The target is the Xre family transcriptional regulator of the ICEBs1 mobile element, from Brochothrix thermosphacta.

Target sequence: MQLSFGKKLKRLRQNKEISQKELGKILNTTQSSIGRYEKDQGVPDLDTLRLIADYFKVSIDSLIDRDTSKDNSNELRETIEESIKELEDEETLLFMKNGEIDEETTRLLKVAIKNGVKVVNELKKKD

Starting antibody Fv, numbered sequentially along each chain: VH: QVQLVQSGAEVKKPGSSVKVSCKASGGTFTDYFIHWVRQAPGQGLEWIGRIEPDDGDTNYNQKFKGRATITADKSTSTAYMELSSLRSEDTAVYYCARAVFTRESNDIYWGQGTLVTVSS VL: QIQLTQSPSSLSASVGDRVTITCSASSSSNNFYWYQQKPGKAPKAWIYYVSTLASGVPSRFSGSGSGTDYTLTISSLQPEDFATYYCQQGYDELYTFGGGTKVEIK

In silico complex, binder last:
Amino acid sequence: MQLSFGKKLKRLRQNKEISQKELGKILNTTQSSIGRYEKDQGVPDLDTLRLIADYFKVSIDSLIDRDTSKDNSNELRETIEESIKELEDEETLLFMKNGEIDEETTRLLKVAIKNGVKVVNELKKKD
Amino acid sequence: QVQLVQSGAEVKKPGSSVKVSCKASGGTFTDYFIHWVRQAPGQGLEWIGRIEPDDGDTNYNQKFKGRATITADKSTSTAYMELSSLRSEDTAVYYCARAVFTRESNDIYWGQGTLVTVSS
Amino acid sequence: QIQLTQSPSSLSASVGDRVTITCSASSSSNNFYWYQQKPGKAPKAWIYYVSTLASGVPSRFSGSGSGTDYTLTISSLQPEDFATYYCQQGYDELYTFGGGTKVEIK
């Protein structure tokens, strides 16, 4: 079950161990506004959404997903499709396009993608 | 000058409950998180849970879910941790800790610890 | 549930040695801390957010992390560094401590 925007924001804030007051300072807004957002009593304006996304290093799309019935398989599929464009000639790509992705395969692919991102980041630091 | 003062040592029988208090002074009580951590004799640290005093929001280590209850009283700036259905392996020093992180500083303060002994 | 594997569980070293303590985590999260604890005392926050030294911590201490692997390093061990060190990580609103590393001076 996906969290609402307010619950996502609260979880992000609590994971950094900062108060609503402190987050308000970071986002150039008030403690009461943060409280309203966390209770799903409004969505911040676009500038504030950009600050939230930048501060917590998350995408705006992930914050404002309004379709809570969206299948987690679709989100994984979209991630895989982006990675597939870089790996077009791999035999693994043929399997993924032709078969259903089970939970264990999903987990393994997420690990592989995370590791690939780490390798790219390491190579960029050496440049 | 932030201080956390905990209630005194307790001796309890198996099957009973204990409630440890943690009174905060200095700073604004609702601006920080209170964690509870325990340490059995000769053992490592074990996180029990935490509370955000402003709205009473809590989260717990799954091991203690159903037995531990963390609360806060804003009017007295005091957090509480209650552990029920006590067993001998619950004998430990119980700590509260205050975590406040701002753009200007990172602060974690610990209470003095409360020894809870569970014996027949 | 967060998994933290801290190693070694204990070590002995001489004054002046370089000491490295590691924690392997099940997640990559900058919500990661180190604590120092001396016998009979409450733990002290030592390193915040992977690498930020707490106030008063000597510069011979450093912290780093890459992926799911985190380290605490003492560049030149001193007698006052005799203590047990714990890592801690927060992920998905849950927290876990490593098993601890007891540092003894030879």

All structures and effects described here come from computer prediction, and none has been measured in an experiment.

The first round changes VH threonine 102 to asparagine in CDR-H3, where the threonine only grazes target Glu22. The predicted effect is negative. The variant cannot be placed on the target with confidence, and so faint an original contact does little to explain why. The starting design remains the template, the best design so far and the basis for the next replacement.

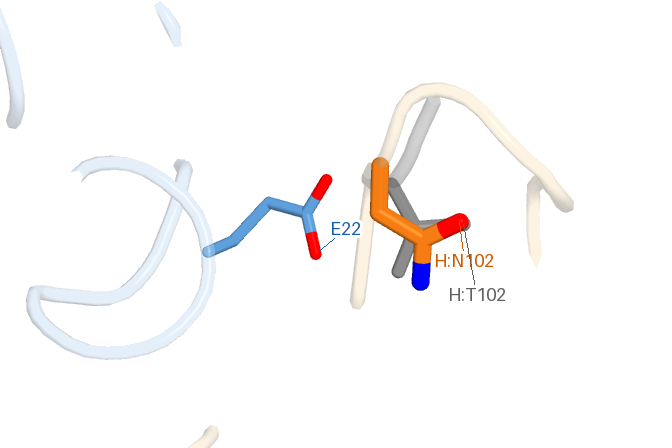
VH threonine 102 to asparagine beside target Glu22, with the old side chain in gray, the new one in orange and the target in blue. Only one of the repeated predictions is pictured each time, with dashes for its possible hydrogen bonds; the text goes by what most predictions agree on, which may be fewer bonds.

Round two takes VL asparagine 30 to aspartate, at a CDR-L1 position with no consistent contact with the target. The predicted effect is neutral, and the template is unchanged. The aspartate does not engage the target either. Elsewhere, VH Arg50 loses its hydrogen bond to target Gln14, at no apparent net cost.

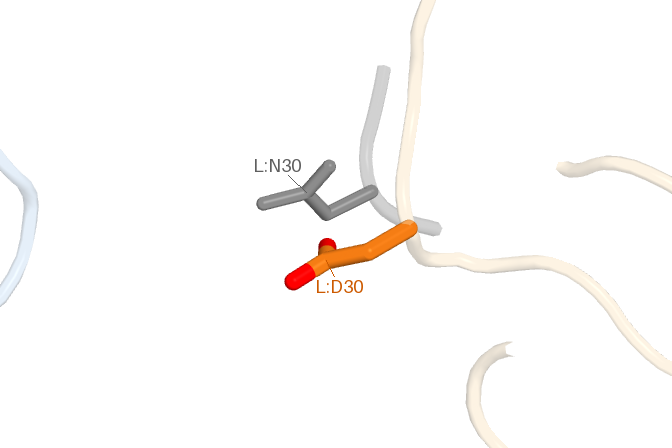
VL asparagine 30 to aspartate, with no target residue near enough to draw.

Next comes VH phenylalanine 33 to arginine. This CDR-H1 ring rests against target Gln14, Glu17 and Ile18. The predicted effect is strongly negative, and no reliable model of the complex emerges. A flexible, charged side chain probably cannot stand in for a flat hydrophobic face here, even with a target glutamate nearby.

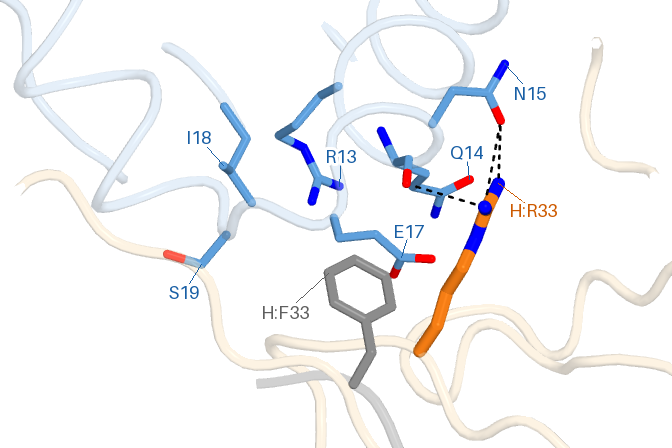
VH phenylalanine 33 to arginine, among target residues including Gln14, Glu17 and Ile18.

Also in CDR-H1, round four changes VH aspartate 31 to histidine. The aspartate lies at the edge of the interface, brushing target Ser19 and Lys21. Here the predicted effect is negative. The variant's placement is uncertain, but one plausible cost is the loss of a negative charge near the lysine, since opposite charges attract without close contact.

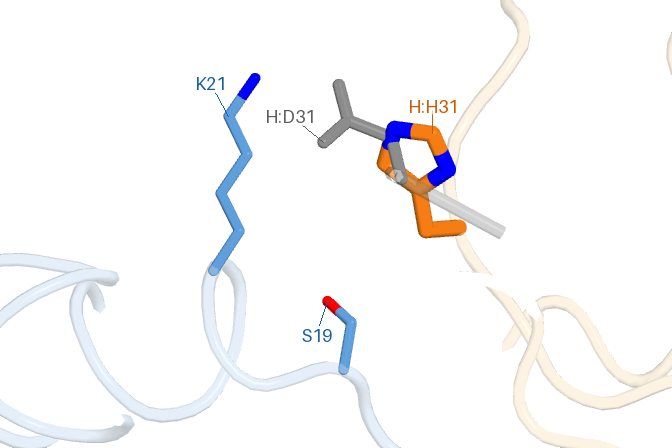
VH aspartate 31 to histidine, near target Ser19 and Lys21.

Round five changes VH glutamate 52 to tyrosine. From CDR-H2, the glutamate forms a salt bridge with target Arg13 and a hydrogen bond with target Gln14. The replacement has a large negative predicted effect and leaves no dependable structure to inspect. The likely cause is removal of the carboxylate, which serves both partners at once.

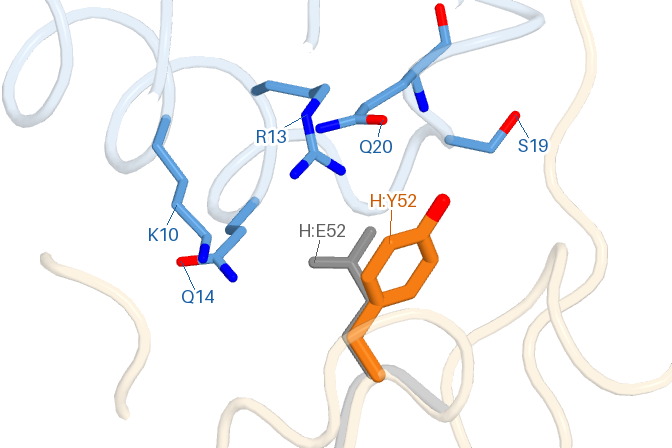
VH glutamate 52 to tyrosine, laid onto the template's pose, with target residues including Lys10, Arg13 and Gln14.

Round six takes the same residue, VH glutamate 52, to glutamine, putting an amide in place of the acid that meets target Arg13 and Gln14. The predicted effect is again strongly negative, with the complex poorly defined. Glutamine has nearly the same shape and can still form hydrogen bonds, so the charge itself appears to be what matters.

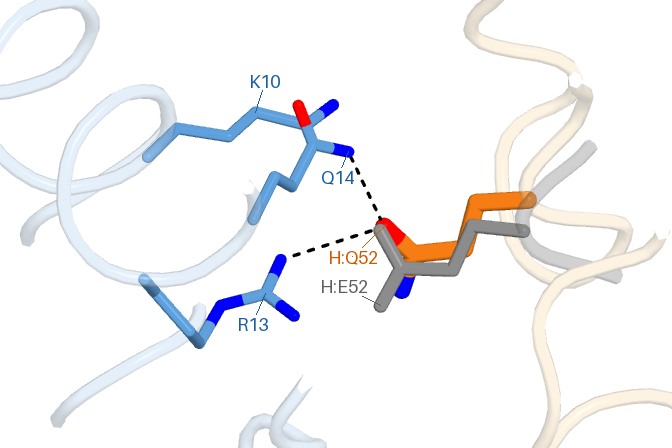
VH glutamate 52 to glutamine, with target Lys10, Arg13 and Gln14.

Further along CDR-H2, round seven changes VH aspartate 55 to tryptophan. The aspartate makes a salt bridge with target Lys10. The predicted effect comes out negative, so the starting design is still the template. The new contacts cannot be read reliably, though a bulky neutral ring has no way to keep the salt bridge, which may account for the result.

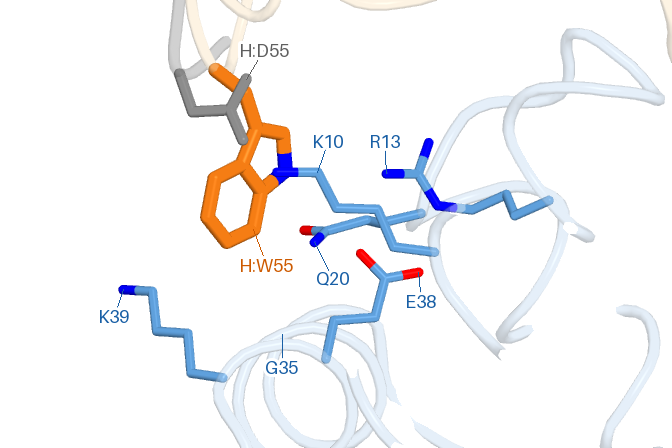
VH aspartate 55 to tryptophan, with target residues including Lys10, Arg13 and Gln20.

Round eight changes VL glutamate 93 to leucine in CDR-L3. The glutamate lies against target Arg11 and forms a salt bridge with it, while its backbone hydrogen bonds to target Asn15. The predicted effect is strongly positive, and this variant becomes the template.

Leucine gives up the salt bridge but keeps the backbone bond, and it packs more widely, across target Arg11, Gln14 and Asn15. Other contacts shift too. VH Asp31 gains a salt bridge with target Lys21. VH Arg50 gains one with target Glu17, and its hydrogen bond moves from the side chain of target Gln14 to that residue's backbone. Polar side chains have carbon stretches that a leucine can cover, and this fit, perhaps with the shifts that accompany it, seems to outweigh the lost charge pair.

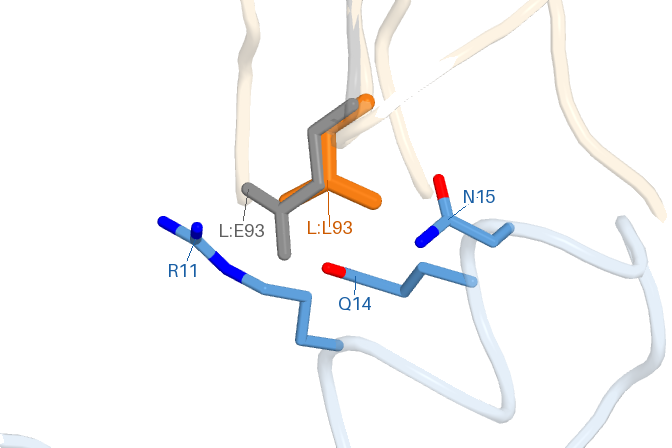
VL glutamate 93 to leucine, with target Arg11, Gln14 and Asn15.

With VL Leu93 in place, round nine changes VH glutamate 52 to lysine, at the position that pairs with target Arg13 and hydrogen bonds to Gln14. A strongly negative predicted effect follows, and the Fv has no trustworthy placement. Like tyrosine and glutamine, lysine removes the negative charge, and it may also repel the target arginine.

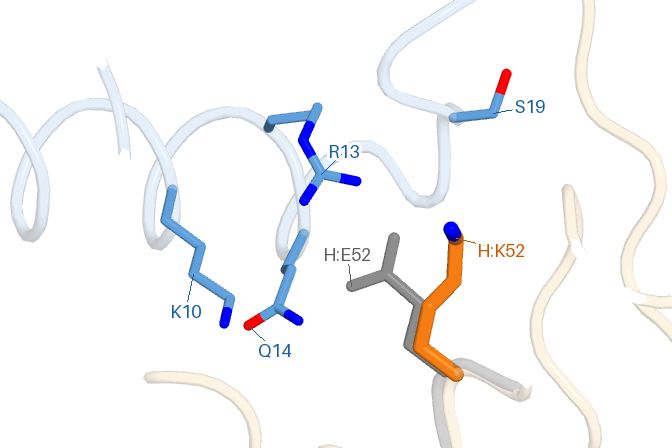
VH glutamate 52 to lysine, with target Lys10, Arg13, Gln14 and Ser19.

Round ten takes VH arginine 103 to tryptophan in CDR-H3. The arginine leans on target Ile26, and its backbone hydrogen bonds to target Glu22. The predicted effect is negative, so arginine stays. Tryptophan retains the backbone bond but loses the contact with Ile26. A close approach of like charges between VH Glu104 and target Glu22 also disappears, yet that relief apparently cannot make up for the arginine's packing or its positive charge.

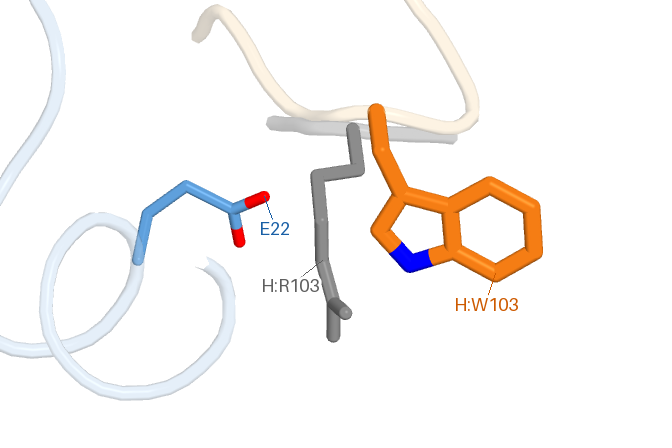
VH arginine 103 to tryptophan beside target Glu22, with the template laid onto the variant's pose.

Round eleven repeats VL asparagine 30 to aspartate on the current template, where the asparagine still has no regular partner on the target. Once more the predicted effect is neutral, and the replacement is not kept. This time the aspartate hydrogen bonds to target Asn15, while VL Tyr49 loses its bond to the backbone of target Lys16. The gain and loss may cancel.

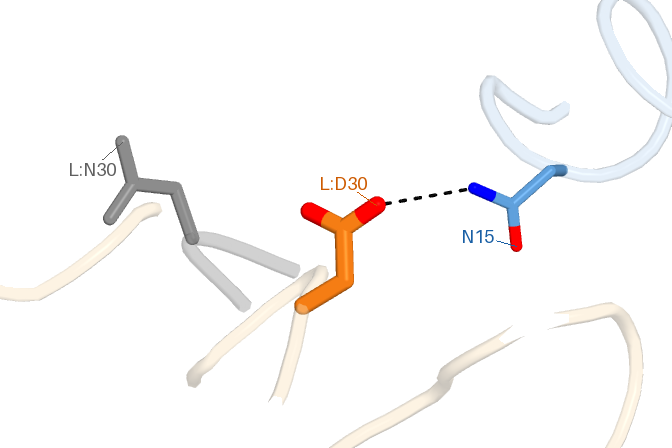
VL asparagine 30 to aspartate beside target Asn15, with the template laid onto the variant's pose.

In round twelve the replacement is VH aspartate 54 to glutamine, at a CDR-H2 position in marginal contact with target Gln20. The predicted effect is positive, and VH Gln54 joins VL Leu93 in the template. The glutamine lightly touches both target Gln20 and Gln31. Its extra length and its ability to donate hydrogen bonds may suit these neutral amides, although such faint contacts make the explanation tentative.

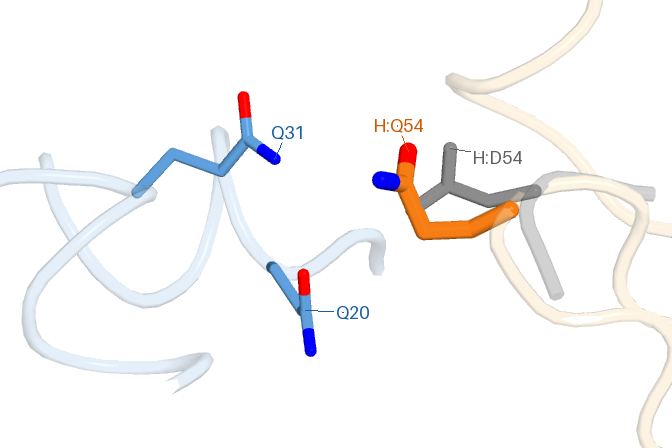
VH aspartate 54 to glutamine, with target Gln20 and Gln31.

Round thirteen changes VH valine 100 to glutamine, at a CDR-H3 position that makes no lasting contact with the target. This has a positive predicted effect, and VH Gln100 is carried forward as well. The glutamine also stays clear of the target, so contacts do not explain the gain. An influence on the loop's shape is one possibility.

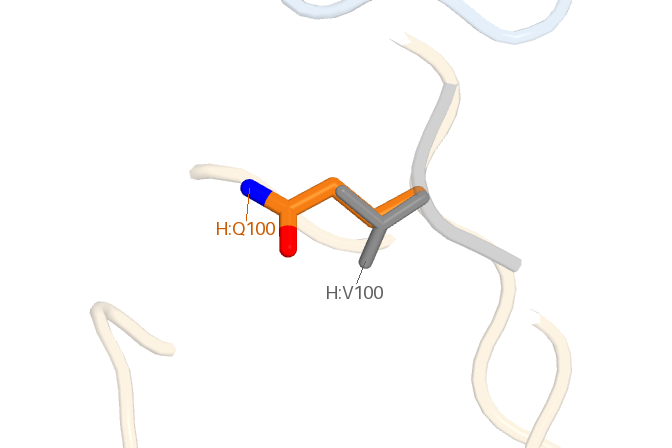
VH valine 100 to glutamine, with no target residue close enough to show.

One position along, round fourteen changes VH phenylalanine 101 to isoleucine. The ring sits against target Glu17. The predicted effect is negative, and the template keeps phenylalanine. Isoleucine still meets Glu17 and adds target Ile18, so the range of contacts does not account for the drop. The ring's broad face may simply fit better than a branched chain.

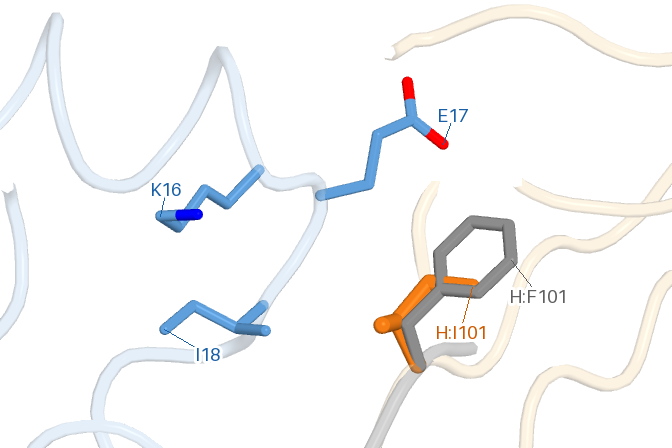
VH phenylalanine 101 to isoleucine, with target Lys16, Glu17 and Ile18.

Round fifteen takes VL tyrosine 95 to histidine in CDR-L3. The tyrosine both presses against target Glu17 and hydrogen bonds to it. The predicted effect is neutral, leaving the template as it is. Histidine loses the bond and only skims the glutamate. This may be tolerated because VH His35 and Arg50 also hold that target residue.

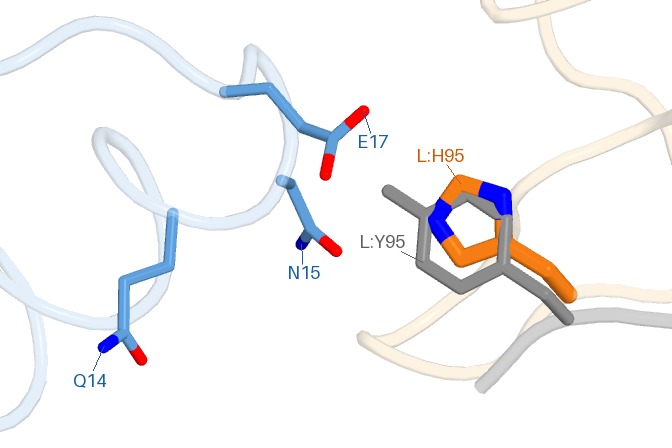
VL tyrosine 95 to histidine, with target Gln14, Asn15 and Glu17.

Round sixteen changes VH threonine 102 to serine. In the current template, the threonine rests against target Glu22. The replacement is neutral in its predicted effect, and threonine stays. Serine makes the same contact, which suggests that the methyl group is dispensable. Given the result for asparagine on the starting design, a small hydroxyl side chain may suit this position.

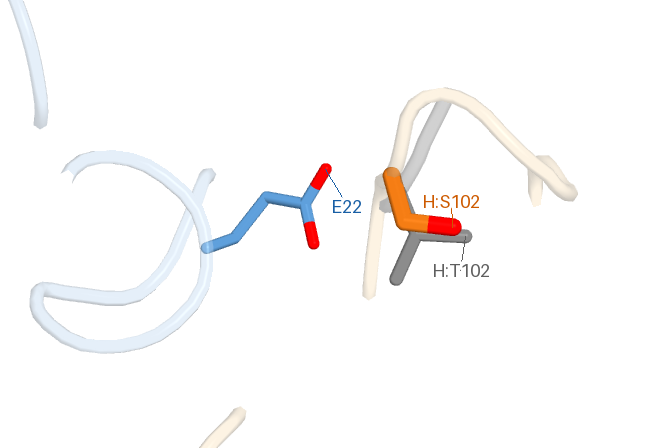
VH threonine 102 to serine, beside target Glu22.

The best design of the series combines VL glutamate 93 to leucine, VH aspartate 54 to glutamine and VH valine 100 to glutamine. Relative to the start, the overall predicted effect is strongly positive, and the interface is modelled with confidence. In this model VH Gln54 hydrogen bonds to target Gln31, and VH Arg103 forms a salt bridge with target Glu22.

Its sequence: VH: QVQLVQSGAEVKKPGSSVKVSCKASGGTFTDYFIHWVRQAPGQGLEWIGRIEPQDGDTNYNQKFKGRATITADKSTSTAYMELSSLRSEDTAVYYCARAQFTRESNDIYWGQGTLVTVSS VL: QIQLTQSPSSLSASVGDRVTITCSASSSSNNFYWYQQKPGKAPKAWIYYVSTLASGVPSRFSGSGSGTDYTLTISSLQPEDFATYYCQQGYDLLYTFGGGTKVEIK

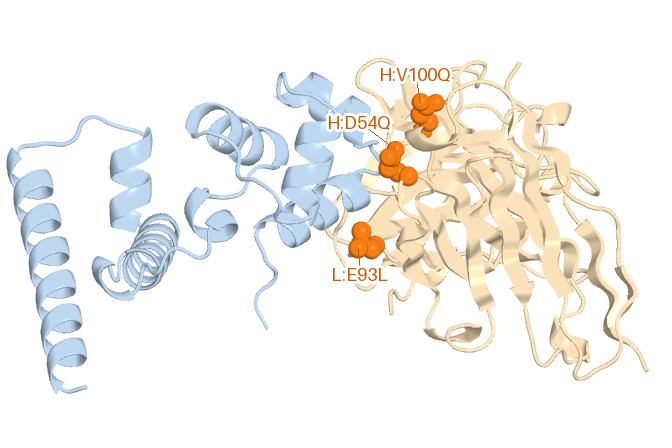
The whole final complex, with the target in pale blue, the Fv in pale orange and the side chains that differ from the start as orange spheres.

Against this target, the predictions favor acidic CDR-H2 side chains facing target Lys10 and Arg13. VH Glu52 is the clearest case, with support from VH Asp55 and from the modelled contacts of the untested VH Asp57. Around target Glu17 they favor aromatic rings at VH 33 and 101, set among polar partners for the glutamate: VH His35, VH Arg50 and the more replaceable VL Tyr95. Near target Glu22 and Ile26, the preference is for arginine at VH 103 and threonine or serine at VH 102.

Charge matching is not favored everywhere. At VL 93, leucine lying across target Arg11, Gln14 and Asn15 is predicted to do far better than glutamate, while VL Asp92 still pairs with the arginine. Glutamine is preferred to aspartate at VH 54 and, for reasons that remain unclear, to valine at VH 100. VL 30 accepts asparagine or aspartate. The predictions argue against histidine at VH 31, tryptophan at VH 55 or 103, isoleucine at VH 101 and asparagine at VH 102, and most strongly against trading VH Phe33 for arginine or removing the negative charge of VH Glu52.